# Changing a nanobody against a VapC toxin

The target is a bacterial type II toxin-antitoxin system VapC family toxin.

Target sequence: MIVLDASAAIDYLVDGGERGDWVRERLPRGAGLAAPHVIDLEVVSGLRRLLACADVTRRQAENGLTDFGELHLTRYPMTIFLDRIWRLRTMLTPYDAAYVALGEALGSPLLTTDARLQAHGHRAAIVAFPG

Starting nanobody: QVQLQESGGGLVQAGGSLRLSCAASGRTSSLHAMGWFRQAPGKEREFVTAIALEDGETNYADSVKGRFTISRDNAKNTAYLQMNSLKPEDTAVYYCAGYASTGDTYPRRKRYWGQGTQVTVSS

Backbone model:
């Protein structure tokens, strides 16, 4: 079981370079990906941002969204984590805290390509792209 | 490899206009878009505008919409930025950006930068 954050999901979907390859090498085969439900909106927002800045073409963004819909990803509601997200508020945004709280609850590493998520003061194991 | 060369920067009074050019050379067939970013002193580099080279689709930052117009001449591998109604807040180094990618699935993306051209808008 691996908790997948939005940055790693986006790189998995639309990065053929080192970041994307790094994520693809670490995804479990079959079932074993987990995320908060908010990942859906974060992925759409990230693809929209990449398209608006011309980092991807429209076709590449649309293919990415289709591929995201095909991921075997177990989504979790965040209501049961609100107390934990609140306690993390001084170190993390609520969006980042949601992923960390899920990782703590599942006893699962959080896979990210955003090195800023290596915050201290929580028990989630962070697996971050070096670079 | 793609190389980008900006030109057309300078000093202009508020309300004035400038036109920037960016000529691309090298492996330009790999480019799918060209665009502009800017960086004011003490600020991060920010997106201004981009144009898709195949179909001409444009996107603009809200701060420049209606005042700036991007265009391209694919035969010359050149993008142009027409800047009208300039404000002191537009003062920055303007960087041309070139966007390349391969593949429709897991594209390998590369962004190229020019060296920048100074635009200064006086009151």
């Amino acid at each position: 079981m691996i908790v997948l954050d939005a940055s790693a999901a986006i790189d998995y979907l639309v990065d053929g370079g080192e970041r994307g390859d790094w994520v693809r090498e670490r995804l479990p085969r079959g079932a074993g990906l987990a995320a908060p439900h908010v990942i859906d909106l974060e992925v759409v927002s990230g693809l929209r941002r990449l398209l608006a800045c011309a980092d991807v073409t429209r076709r590449q963004a649309e293919n990415g969204l289709t591929d995201f819909g095909e991921l075997h990803l177990t989504r979790y509601p965040m209501t049961i984590f609100l107390d934990r997200i609140w306690r993390l508020r001084t170190m993390l945004t609520p969006y980042d805290a949601a992923y960390v709280a899920l990782g703590e609850a599942l006893g699962s590493p959080l896979l990210t390509t955003d090195a800023r998520l290596q915050a201290h003061g929580h028990r989630a194991a962070i697996v971050a792209f070096p670079g | 490899q793609v190389q980008l060369q900006e030109s057309g920067g300078g000093l202009v009074q508020a309300g004035g206009s400038l036109r920037l050019s960016c000529a691309a050379s090298g492996r330009t067939s790999s480019l799918h878009a060209m665009g502009w970013f800017r960086q004011a002193p003490g600020k991060e580099r920010e997106f201004v505008t981009a144009i898709a080279l195949e179909d001409g689709e444009t996107n603009y930052a809200d701060s420049v919409k209606g005042r700036f117009t991007i265009s391209r001449d694919n035969a010359k591998n050149t993008a142009y930025l027409q800047m009208n109604s300039l404000k002191p807040e537009d003062t920055a180094v303007y960087y041309c950006a070139g966007y390349a990618s391969t593949g429709d699935t897991y594209p390998r993306r590369k962004r190229y930068w020019g060296q920048g051209t100074q635009v200064t808008v006086s009151s």

All structures and binding outcomes here are computed, not measured.

## R111H

The binder's R111, in CDR3, forms a salt bridge with target D55. Were the binder to carry R111H, how would it fare against the starting design?

Result: Far worse, by prediction. The model finds no reliable bound pose. Histidine is shorter than arginine and mostly neutral, so it probably cannot keep the salt bridge.

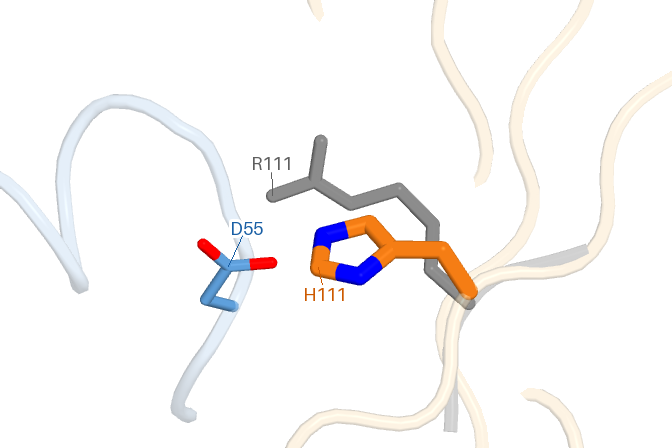
R111H near target D55, overlaid on the earlier pose, with the old side chain gray, the new one orange and target residues blue. Here and below, any dashes link polar atoms that lie close in one sampled model; a bond that most other predictions lack is treated as absent in the text.

## A33V

The binder's A33, in CDR1, only grazes target A54. What does A33V do to the interaction?

Result: It is predicted to loosen it greatly, leaving the binder's placement uncertain. There may be too little room for a branched side chain.

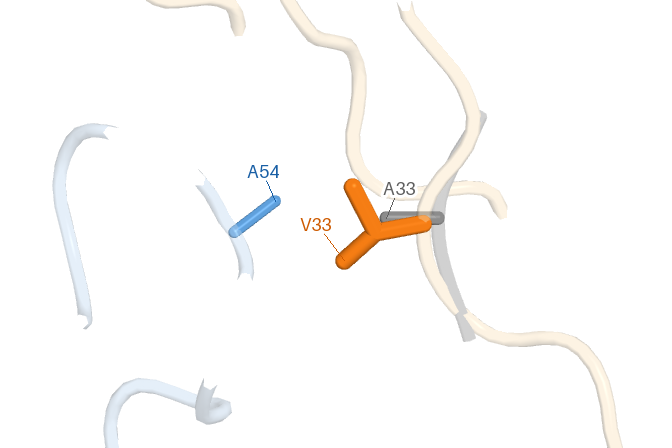
A33V near target A54, overlaid on the earlier pose.

## R111Y

R111Y puts an aromatic ring in place of the arginine that pairs with target D55. Is it an upgrade?

Result: No, it is a large predicted downgrade, with no dependable pose. Tyrosine offers bulk and a hydroxyl but no charge. Together with R111H, this suggests that position 111 needs its positive charge.

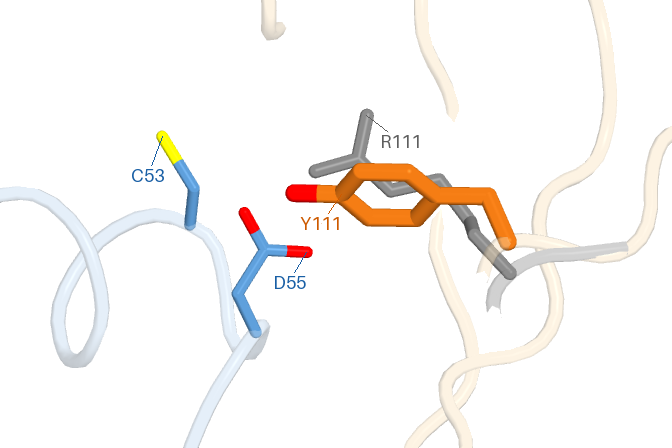
R111Y near target C53 and D55, overlaid on the earlier pose.

## N59D

The binder's N59, in CDR2, rests against target A52. How would a design carrying N59D fare?

Result: It is expected to bind far worse, and its contacts are uncertain. Aspartate has nearly the shape of asparagine, so the likely cost is a partly buried charge or the loss of a hydrogen bond donor.

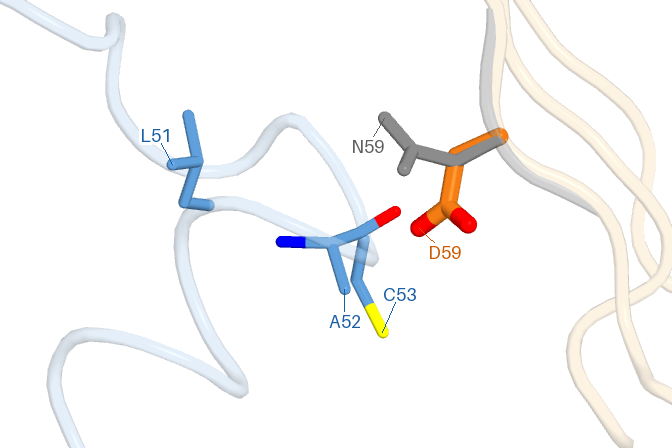
N59D near target L51, A52 and C53, overlaid on the earlier pose.

## A50L

The binder's A50, in CDR2, lightly brushes target A54. What does A50L do to binding?

Result: Modelled binding weakens sharply, and no clear pose emerges. As at binder position 33, a light contact need not mean spare room, and leucine may crowd the target loop.

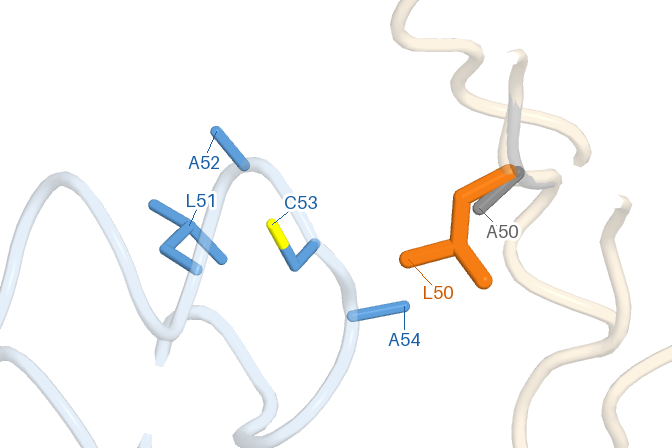
A50L near target L51, A52, C53 and A54, overlaid on the earlier pose.

## S101L

The binder's S101, in CDR3, hydrogen-bonds to target Q60. Is S101L an upgrade?

Result: No, it is a predicted downgrade, without a trustworthy pose. Leucine has no hydroxyl, so it probably gives up that bond while placing a greasy group beside a polar one.

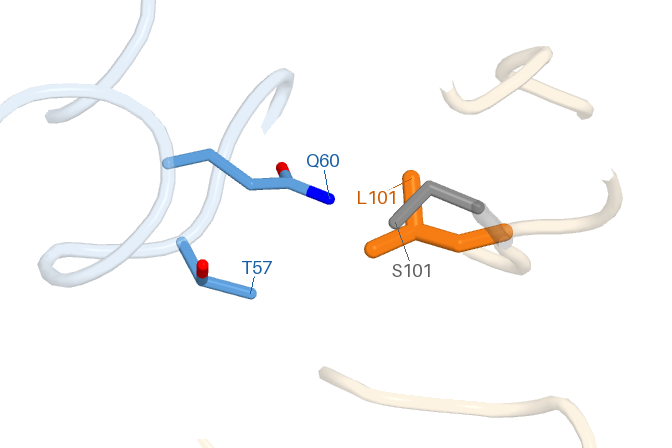
S101L near target T57 and Q60.

## P107K

The binder's P107, in CDR3, lies against target V14 and Q60 and shares a backbone hydrogen bond with G16. How would the binder fare with P107K?

Result: Far worse in the model, which cannot place it reliably. Proline restricts the backbone, and a flexible lysine may fail to hold the loop's shape.

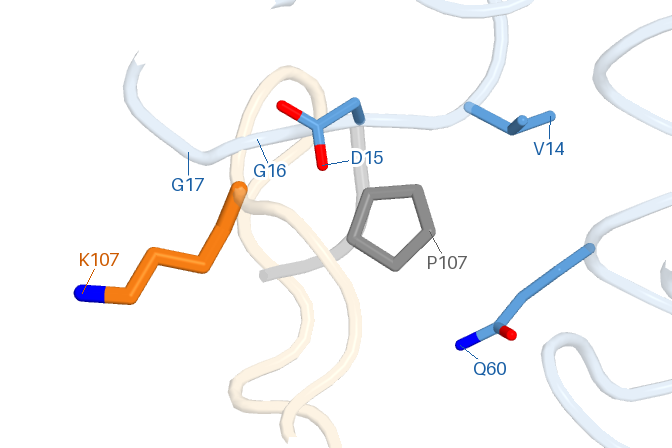
P107K near target V14 to G17 and Q60, overlaid on the earlier pose.

## Y106K

The starting design is still the best design so far. Its Y106, in CDR3, leans on target R24. What does Y106K do to the interaction?

Result: It greatly tightens the predicted interaction, and the change is carried forward. K106 forms a salt bridge with target D67, and the pose shifts. Binder H32 gains a hydrogen bond to the backbone of target D55, while binder A33 and R108 settle against target A54 and V14, respectively.

Binder D55 and E57 lose their salt bridges to target R58, and binder Y99 loses its hydrogen bond to the backbone of target C53. The new charge pair and altered fit apparently outweigh these losses.

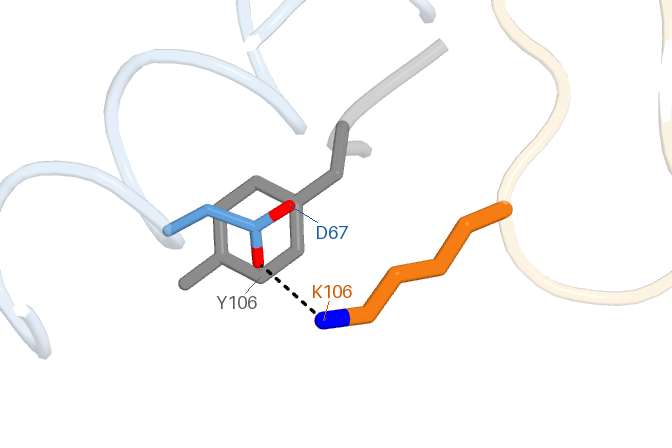
Y106K near target D67, with the earlier binder overlaid on the variant's pose.

## R108I

In the Y106K design, CDR3's R108 touches target V14, D15, G16 and the like-charged R24, and its backbone hydrogen-bonds to target Q60. Is R108I an upgrade?

Result: No, it is a steep computed downgrade, with no credible pose. Any relief from repulsion seems too small to make up for losing arginine's long, polar reach along the target loop.

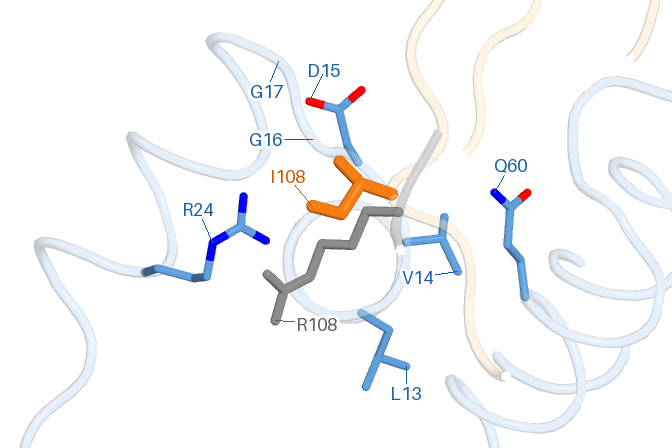
R108I near target L13 to G17, R24 and Q60, overlaid on the earlier pose.

## P107R

In the best design so far, binder P107 only skims target Q60 and N63. How would a design with P107R compare?

Result: It is predicted to be far worse, and its pose is unresolved. Lysine and arginine both do poorly here, which could reflect lost rigidity or too much positive charge in an already basic loop.

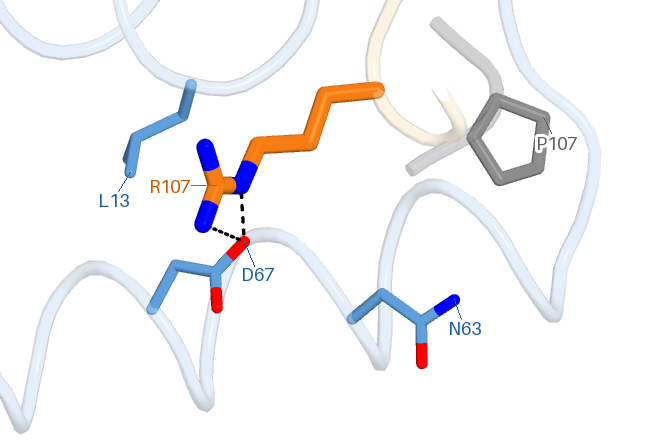
P107R near target L13, N63 and D67.

## R108H

R108H shortens the binder side chain that lies along target V14 to G16 and beside R24. What does it do to the interaction?

Result: It loosens the modelled interaction. H108 touches target G16 and hydrogen-bonds to its backbone. The pose shifts, restoring the bonds from binder E57 and Y99 to target R58 and C53. However, binder H32, A33 and R109 lose contacts with target D55, A54 and V14, respectively. Like isoleucine, histidine probably covers this surface less well than arginine.

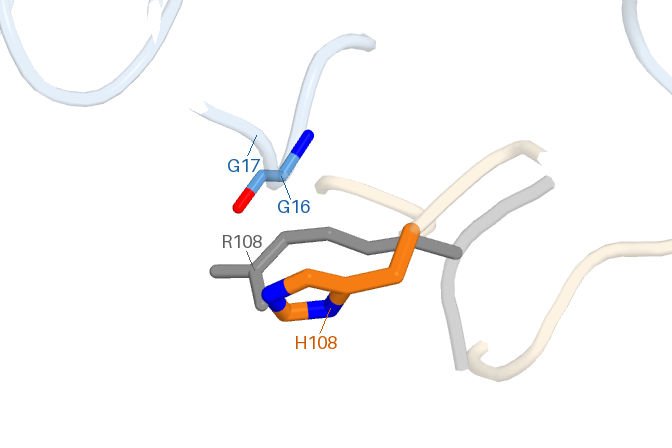
R108H near target G16 and G17, with the earlier binder overlaid on the variant's pose.

## R109S

The binder's R109, in CDR3, forms salt bridges with target D15 and D55 and backbone hydrogen bonds with V14 and G16. Is R109S an upgrade?

Result: No, it is an expected downgrade. Serine keeps the backbone bonds, touches target V56 and hydrogen-bonds to the backbone of target D55, while the contacts of neighboring R108 rearrange. Losing both salt bridges is the likely cost.

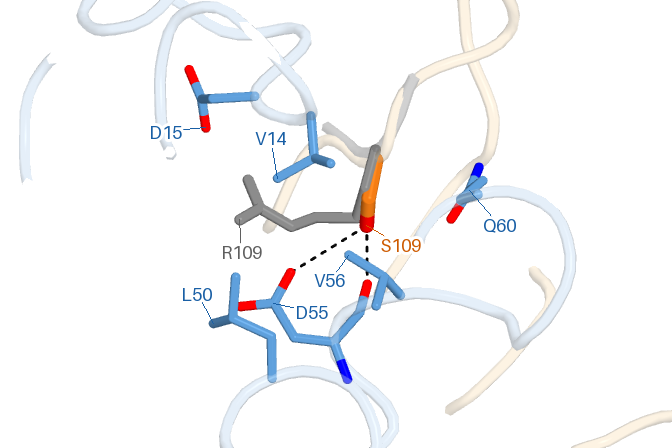
R109S near target V14, D15, L50, D55, V56 and Q60.

## N59D in the Y106K design

With K106 present, binder N59 touches target A52 and C53 and hydrogen-bonds to the backbone of that A52. How would N59D fare in this setting?

Result: Again far worse by prediction, with no settled pose. Aspartate cannot donate a hydrogen bond to a backbone carbonyl, and both attempts suggest that this site prefers a neutral amide to an acid.

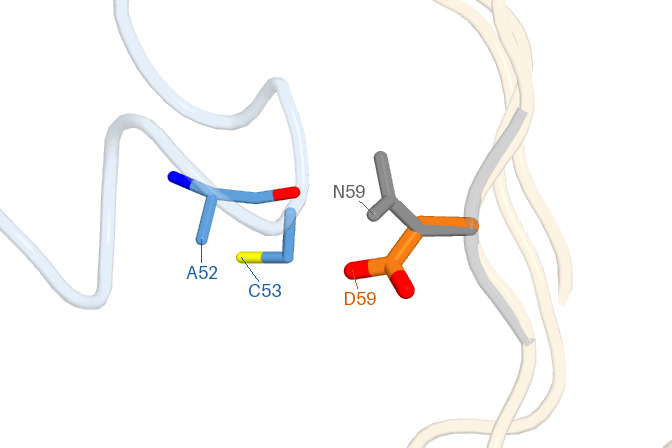
N59D near target A52 and C53, overlaid on the earlier pose.

## T105N

The binder's T105, in CDR3, makes no lasting contact with the target. What does T105N do to the interaction?

Result: It tightens the predicted interaction and is kept alongside Y106K. N105 makes no lasting contact either, though binder P107 now rests against target N63. The contacts do not clearly explain the gain, which may come from the loop's shape.

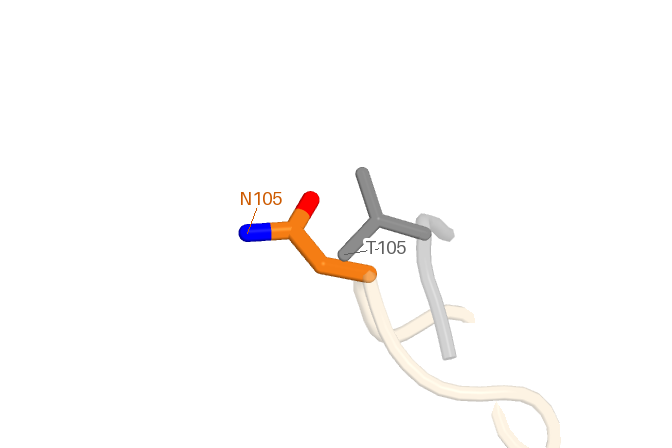
T105N, with no target residue close enough to be drawn.

## A52F

The binder's own A52, in CDR2, just reaches target A54. Is A52F an upgrade over the T105N+Y106K design?

Result: Yes, it is a predicted upgrade, and it is kept. F52 presses against target L51 and A54, so added hydrophobic contact is the likely reason. As the pose shifts, binder N59 gains contact with target A52, and binder Y99 touches target C53 and hydrogen-bonds to its backbone. Binder H32, A33 and P107 give up contacts with target D55, A54 and N63, respectively.

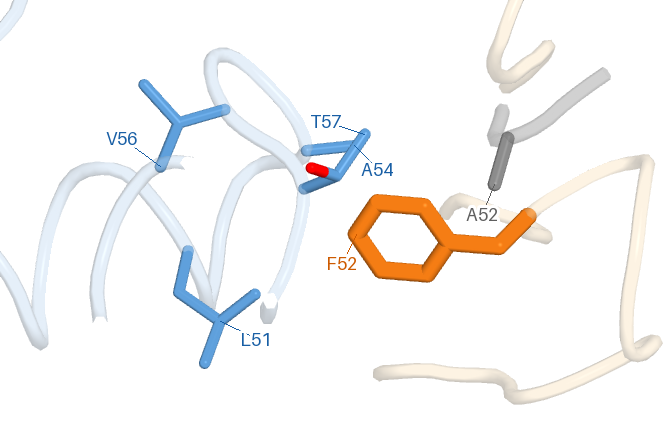
A52F near target L51, A54, V56 and T57.

## What does this target want from a binder?

The best design overall carries A52F+T105N+Y106K and is predicted to bind far better than the start, with a confidently modelled interface.

Final nanobody: QVQLQESGGGLVQAGGSLRLSCAASGRTSSLHAMGWFRQAPGKEREFVTAIFLEDGETNYADSVKGRFTISRDNAKNTAYLQMNSLKPEDTAVYYCAGYASTGDNKPRRKRYWGQGTQVTVSS

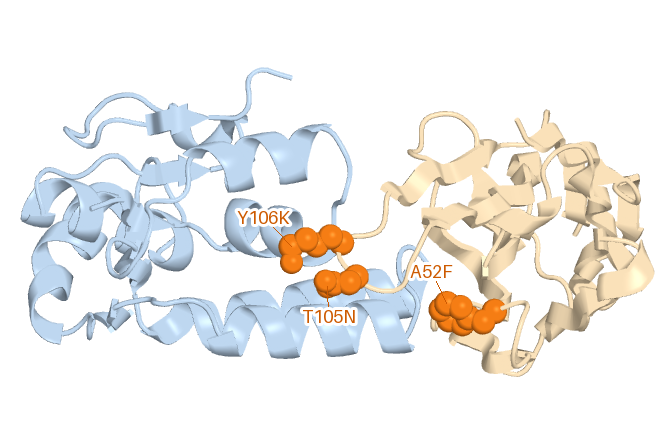
The final complex, with the target pale blue, the binder pale orange and the changed side chains as orange spheres.

The predictions favor long, positive side chains at particular CDR3 positions: K106 for target D67, R111 for target D55, and R108 and R109 along the target's V14 to G16 stretch. They also favor proline at 107, asparagine at 105, and a small polar serine at 101 for target Q60. Binder E57 and D104 pair with target R58 and R59 in the final model, though neither is tested by a change.

Around target L51 to A54, the predictions favor an aromatic ring at binder position 52 and a neutral amide at 59, with binder H32, F47 and Y99 completing the contact. They argue against enlarging the binder's alanines at 33 and 50, placing an acid at 59 or leucine at 101, trading P107 for a basic residue, or removing the positive charge at 108, 109 or 111.